Researcher: The target is a bacterial LLM class flavin-dependent oxidoreductase, possibly just one domain of it: MEVGLQLIFSSYGWEDVSDATVYAQELAMAELAEELGFDAIWPTEHHFFDYSFCPDNLELLAYVAGRTNRIGLGTAAVILPWNDPLRVAEKVAMLDLVSGGRVRFGMGRGLSQREFAPFQGIAMEESRDRFDEASVMIVDALRTGFIEGDGPMYV

The starting design is an 86-residue minibinder: MEIIVFDDDDDDDDDDDDEPGLKAQIILRLKNPSFDDDRADLRRIRRAVFGKKFKNLEEAKEFAKKAAKEFPDGDFHFFVVRLKPI

Computed backbone of the complex, before any changes:
Amino acid sequence: MEVGLQLIFSSYGWEDVSDATVYAQELAMAELAEELGFDAIWPTEHHFFDYSFCPDNLELLAYVAGRTNRIGLGTAAVILPWNDPLRVAEKVAMLDLVSGGRVRFGMGRGLSQREFAPFQGIAMEESRDRFDEASVMIVDALRTGFIEGDGPMYV
Amino acid sequence: MEIIVFDDDDDDDDDDDDEPGLKAQIILRLKNPSFDDDRADLRRIRRAVFGKKFKNLEEAKEFAKKAAKEFPDGDFHFFVVRLKPI
């Protein structure tokens, strides 16, 4: 069985811990996980949230890809309603190419009304429909190299 | 590349939980990590779970629950994901 490490970019309530310190520690944990033989890292996606703050886990993984050689680069998860499906497909494909095939693409729909509120035009009530439509579009694009939207949420 | 769906309310899954060649991963989350002492805890946990094999996803979830109880001072969460090739 394989073992991964989740990275949540949280201060865990420690006083006087800056965002820079949180990021430095979580990135050091990613490199340590490879040294110790973990099979993948799994950064989360959160926006404007005190508990955890990593707004673009794919961007973070591009940085880690350049500093590691073998560890799997997972997302737990990319929240599809908060991201353009075309951009997700392109970024995942590029990360997999530059990392030598290490991507573990995890998709989610988001469960926090607080994080939906800043995204104008995207209601949490739509999260299931947006996820269901975007996930098919992204998977088809990764298989074929083409992205097409023909549903009510994406065109 | 491999795909994972993180969806906690999808209970209409068919028989793909028991498909031959299922690839699973236990994911460790540190609840309250010490920013200075994580290395020894990670090594201990990695040794405890390394090389374990399971018949299905449910057996892996049972192991993860037991492993979390065996490491109470580490404040760990374990969950299992399916890795499906694209």

How does it sit?

Modeller: Its first two strands pair with target strands through backbone hydrogen bonds, one along Phe105 and Met107, the other along Glu2, Gly4 and Gln6. The binder's Met1 nestles among target Val92, Asp96, Val103 and Leu142, while its second helix lies against target Met29, Leu32, Leu36 and Phe38. All structures and binding effects here are computed estimates, and it would take experiments to confirm them.

Researcher: What does K23A do, in the binder's second strand?

Modeller: Predicted binding is essentially unchanged, so the starting design remains the baseline. Lys23 forms a salt bridge with target Glu2 but also sits near the positive target Arg104. Alanine gives up both the attraction and the repulsion, which may roughly cancel.

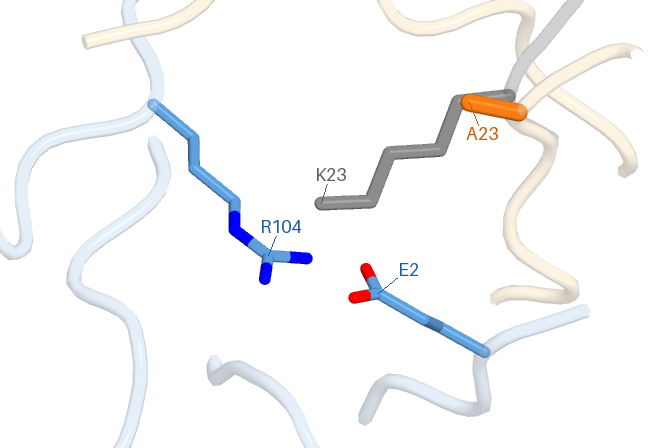
K23A beside target Glu2 and Arg104, with the old side chain gray, the new one orange and target residues blue. Here and below, any dashes link polar atoms that lie close in one sampled model; the text counts only contacts that most of the models share.

Researcher: And D41I, in the second helix?

Modeller: The modelled interaction gets stronger, and this mutant becomes the baseline. Neither side chain steadily touches the target. Elsewhere, binder Asp8 gains a salt bridge to target Arg128, and binder Arg43 leaves target Leu36. Isoleucine suits a helix better than aspartate does, so the benefit may be indirect.

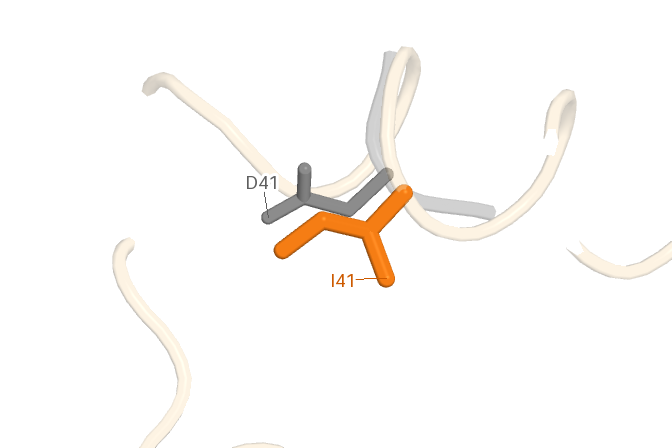
D41I, with no target residue near enough to draw.

Researcher: What about F50M, in the loop after that helix?

Modeller: It is computed to be neutral, and the baseline stays. Phe50 only grazes target Val3, Gly37 and Asp39, and methionine makes no lasting contact, so there seems little to lose.

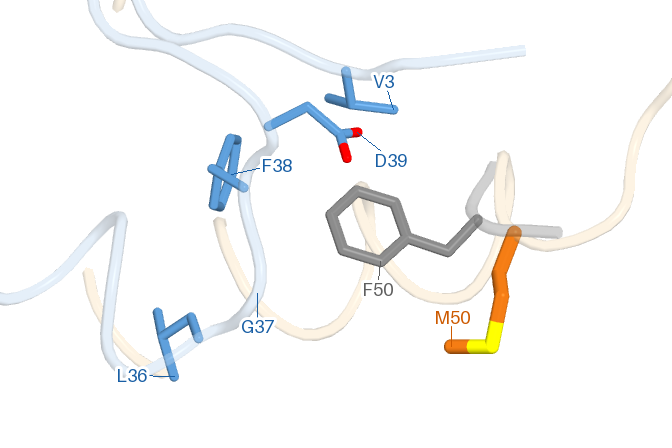
F50M near target Val3, Gly37 and Asp39.

Researcher: Suppose both ends of the chain change, with M1R/E2I/I86E?

Modeller: That is predicted to diminish binding sharply and is dropped. The binder can no longer be placed with confidence. In the baseline, Met1 rests on target Val92, Asp96 and Leu142, Glu2 pairs with target Arg104, and Ile86 touches target Val139 and Leu142. Putting charges on largely nonpolar surfaces while removing a salt bridge is plausibly costly, but the mutations' shares cannot be separated.

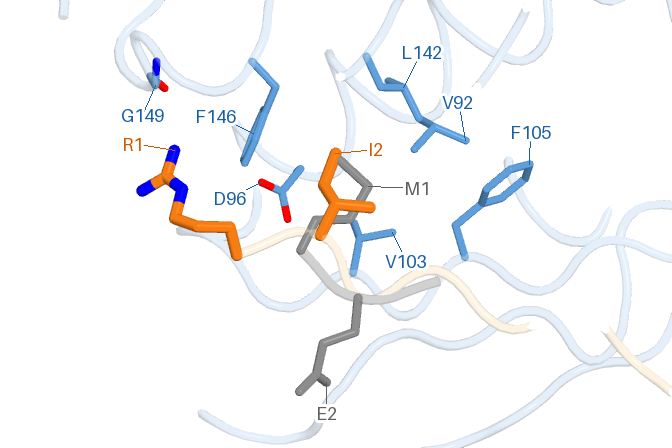
M1R and E2I, with target residues including Val92, Asp96, Val103, Phe105 and Leu142.

Researcher: How does D7H fare, in the acidic loop?

Modeller: The prediction hardly moves, so Asp7 stays. Histidine loses the salt bridge to target Arg128 and finds no replacement. With other aspartates nearby in the binder, that particular bridge may be dispensable.

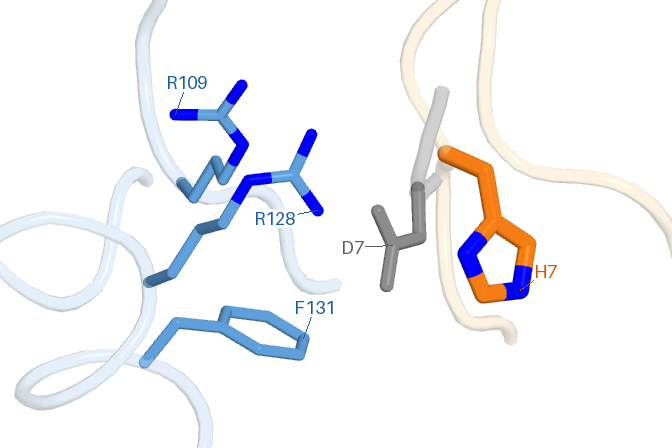
D7H near target Arg109, Arg128 and Phe131.

Researcher: And F35R, in the loop before the second helix?

Modeller: It is expected neither to help nor to hurt, and is not adopted. Phe35 leans on target Gln25. Arginine keeps that contact and reaches target Trp14, while binder Phe63 loses target Met1. Arginine's long side chain can apparently stand in for the ring.

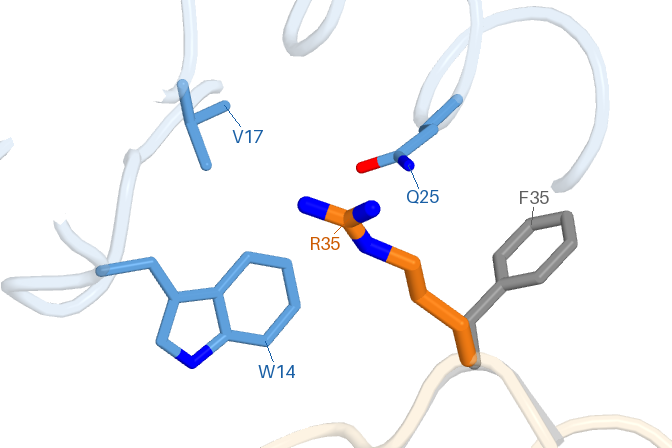
F35R beside target Trp14 and Gln25.

Researcher: What happens with L28V, in the second strand?

Modeller: It is predicted to boost binding and joins D41I in the baseline. Valine keeps the backbone hydrogen bonds to target Gly4 and Gln6 but gives up leucine's contact with target Leu5. Binder Leu30 gains a backbone hydrogen bond to target Tyr12, and binder Leu42 and Ile45 reach target Ala33 and Phe38 respectively, though the Asp8 salt bridge goes. A smaller, strand-favoring residue may let its neighbors settle closer.

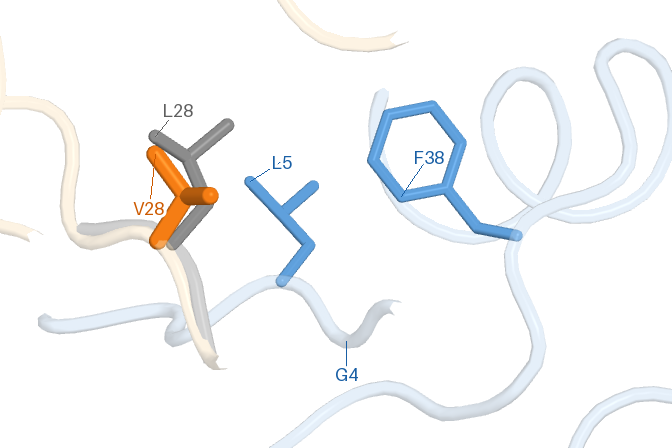
L28V with target Gly4, Leu5 and Phe38.

Researcher: How about V5E/D8G/K23E, across the first two strands and the loop between them?

Modeller: The modelled interaction gets much weaker, so the baseline holds. Binder Glu5 still touches target Phe131, but brings a charge to an aromatic surface where valine fits naturally. Binder Glu23 puts a negative charge near target Glu2. Position 8 has no stable contact either way, though glycine could loosen the loop. Any of these might contribute.

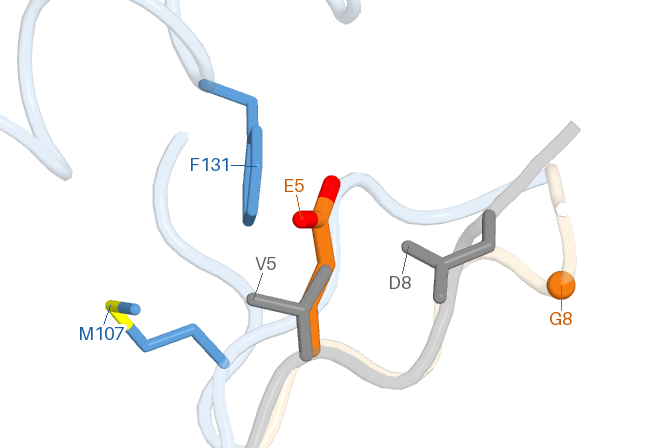
V5E and D8G, with target Met107 and Phe131.

Researcher: What does F6Y do, just past the first strand?

Modeller: It is computed to be unfavorable, and Phe6 stays. Phenylalanine fits against target Trp42, Ala76, Ala77 and Gly106. Of these, tyrosine keeps only Ala77, although the backbone bond to target Met107 survives. This snug, mostly nonpolar site probably accommodates the extra hydroxyl poorly.

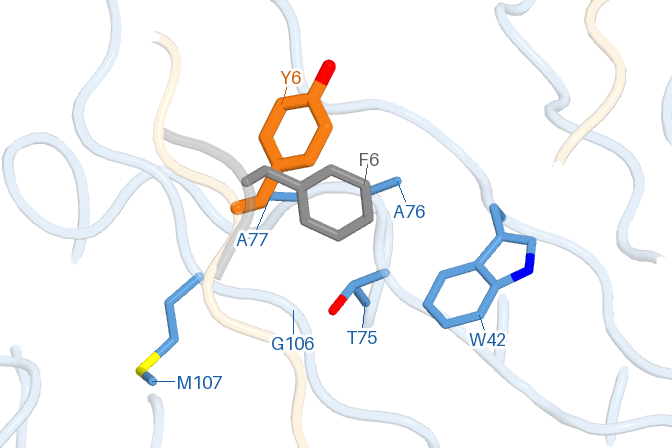
F6Y among target Trp42, Ala76, Ala77, Gly106 and Met107.

Researcher: And I3W/Q25N/I45W, in the first two strands and second helix?

Modeller: Together they are expected to hurt badly and are set aside. Binder Gln25 hydrogen-bonds to target Glu2, Trp42 and the Gly4 backbone, whereas the shorter asparagine merely brushes Glu2. Binder Trp3 adds target Met107 and Val139 to its contact with Phe105, and binder Trp45 stays on target Phe38, but the salt bridge from binder Glu2 to target Arg104 disappears. The lost polar network is a likely cause, though the bulky tryptophans could also matter.

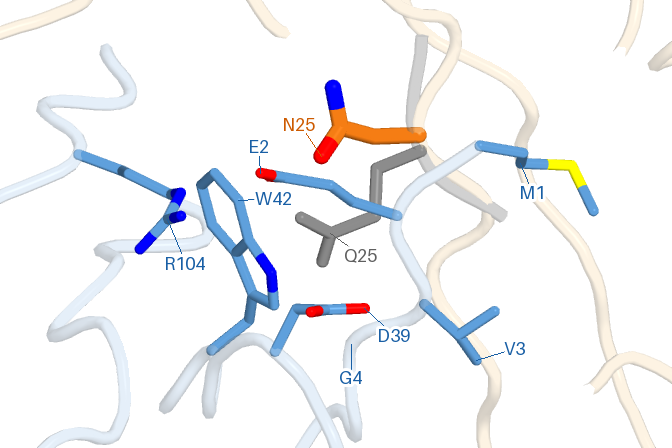
Q25N with target residues including Glu2, Val3, Gly4 and Trp42.

Researcher: What about M1F/K23S/F54K, at the N-terminus, second strand and a later loop?

Modeller: This mutant is predicted to diminish binding greatly and is discarded. No reliable arrangement emerges, so the new contacts are unknown. A rigid ring may not fit where the binder's flexible Met1 does, and lysine replaces the Phe54 ring that covers the target's own Met1. Binder Lys23 only skims target Glu2 and tolerates alanine, making it a less likely cause.

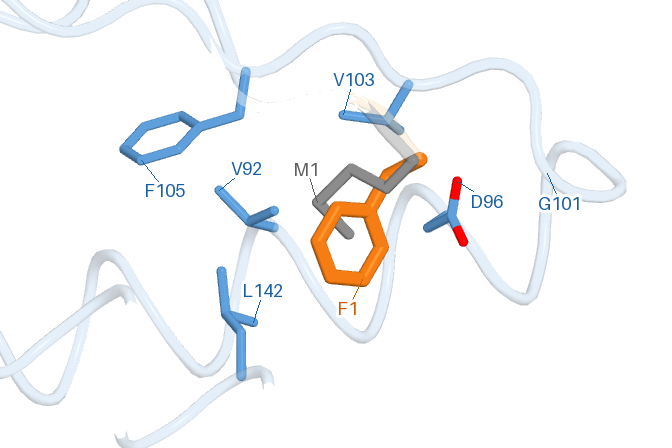
M1F near target Val92, Asp96, Val103 and Leu142.

Researcher: How does A24I/K31E/I86L do, in the second strand, the loop after it and the C-terminus?

Modeller: The combination is expected to help, and all three enter the baseline. Binder Ala24 has only a glancing contact, but isoleucine lies against target Met1 and makes a backbone hydrogen bond with target Glu2. Binder Glu31 hydrogen-bonds to target Tyr51, which lysine hardly reaches. Binder Leu86 keeps its contact with target Leu142 and its backbone bond to Arg143, and now also leans on that arginine. Each looks useful, but none is tested alone.

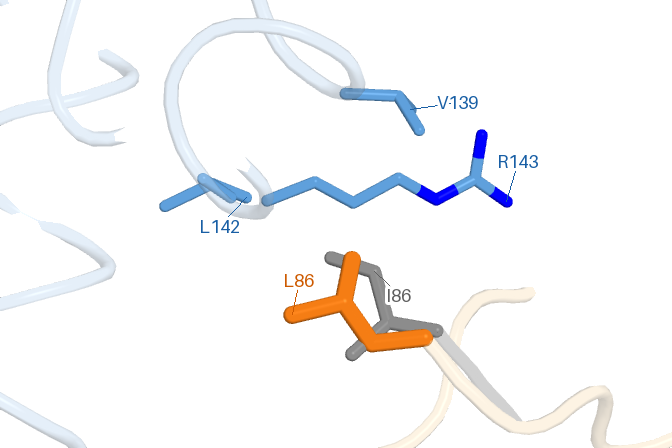
I86L beside target Val139, Leu142 and Arg143.

Researcher: And R29N/R46L/K52Q, in the second strand, second helix and following loop?

Modeller: That set is computed to be highly unfavorable, leaving the baseline as it is. Asparagine keeps binder Arg29's hydrogen bond to target Gln6 but loses target Ile8. Binder Gln52 still touches target Met1, without lysine's backbone hydrogen bond. Binder Leu46 trades arginine's bond to the target Leu36 backbone for nonpolar contact with Val3, Leu36 and Phe38. The losses may outweigh that packing, but no single mutation can be blamed.

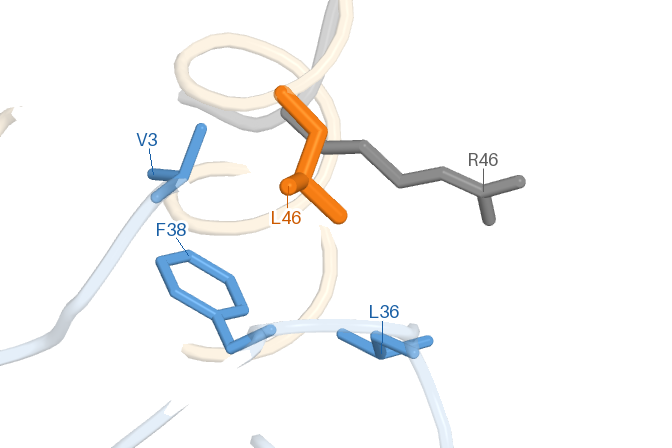
R46L with target Val3, Leu36 and Phe38.

Researcher: What about P33R/F35W/R46L, pairing that helix mutation with two in the preceding loop?

Modeller: Here the modelled interaction gets stronger, making this the baseline. Binder Pro33 touches only target Tyr12. Arginine retains that, reaches Met29, forms a salt bridge with Glu26, and adds hydrogen bonds through its own backbone to Trp14 and to the backbone of Gln25, all on the target. Binder Trp35 spreads over target Tyr12, Trp14 and Gln25, whereas Phe35 now only grazes Tyr12. Leu46 packs as in the previous mutant, which suggests it does not explain that loss by itself, though its own benefit is unproven.

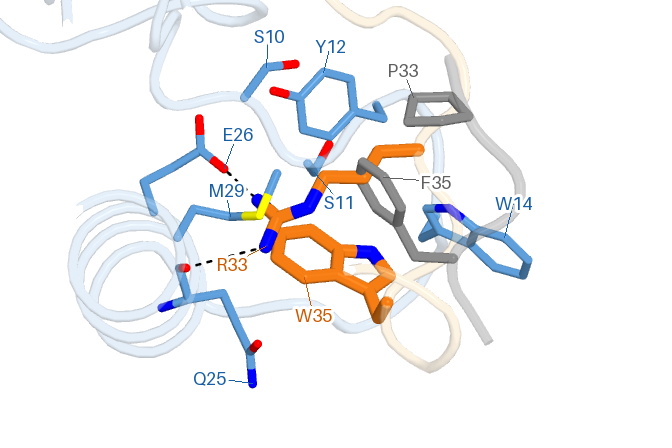
P33R and F35W near target Tyr12, Trp14, Gln25, Glu26 and Met29.

Researcher: And F50K, back in the loop after the helix?

Modeller: Predicted binding stays about level, so Phe50 remains. Unlike phenylalanine, lysine touches target Val3, hydrogen-bonds to the Gly37 backbone and forms a salt bridge with Asp39. Meanwhile, binder Arg33 loses target Met29, and binder Trp35 loses target Trp14 and Gln25, perhaps offsetting the gains.

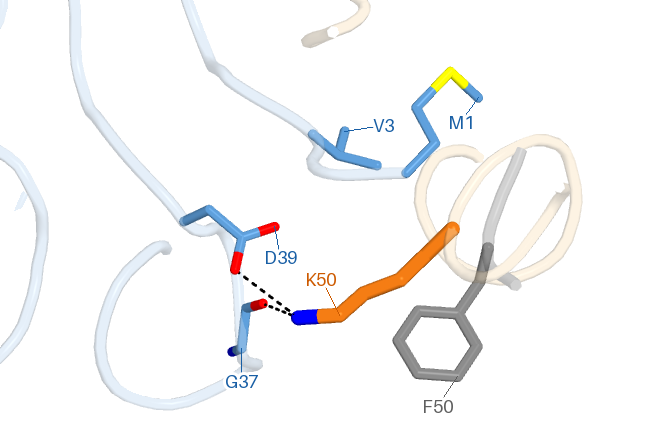
F50K with target Val3, Gly37 and Asp39.

Researcher: Which design comes out best overall?

Modeller: The one carrying A24I/L28V/K31E/P33R/F35W/D41I/R46L/I86L. It has a confidently modelled interface and is predicted to bind far better than the start.

Its sequence is: MEIIVFDDDDDDDDDDDDEPGLKIQIIVRLENRSWDDDRAILRRILRAVFGKKFKNLEEAKEFAKKAAKEFPDGDFHFFVVRLKPL

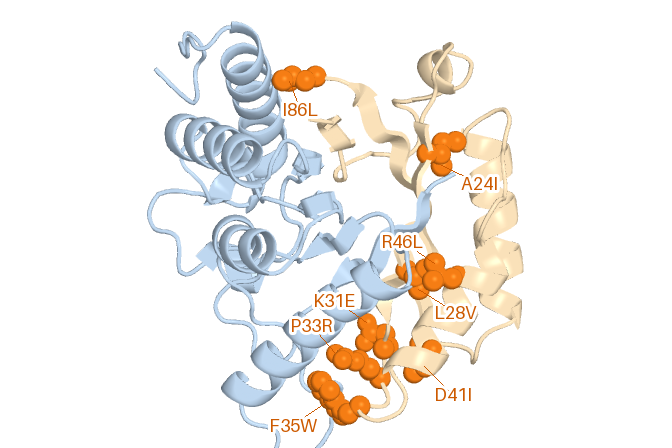
The final complex, with the target pale blue, the binder pale orange and side chains that differ from the start as orange spheres.

Researcher: So what does this target want from a binder?

Modeller: The predictions favor two binder strands paired with the target's, with phenylalanine at 6 beside target Trp42 and a compact valine at 28. Evidence from combined mutations supports keeping binder Met1, Val5 and Phe54 on nonpolar surfaces, Glu2 by target Arg104, Gln25 in its hydrogen-bond network, and Arg29 and Lys52 along the target's first strand and its ends.

They also favor isoleucine at binder position 41 and, as groups, Ile24, Glu31 and Leu86, and Arg33, Trp35 and Leu46. These supply nonpolar side chains for target Met1, Leu142 and the Leu36 and Phe38 patch, a broad ring near Tyr12 and Trp14, and polar partners for Tyr51 and Glu26.

Binder positions 7, 23 and 50 tolerate the single mutations tried. The predictions argue against a hydroxyl on the ring at 6 and, less certainly, against charges on nonpolar patches, an acid facing target Glu2, a bulky ring at 1 or a shorter side chain at 25.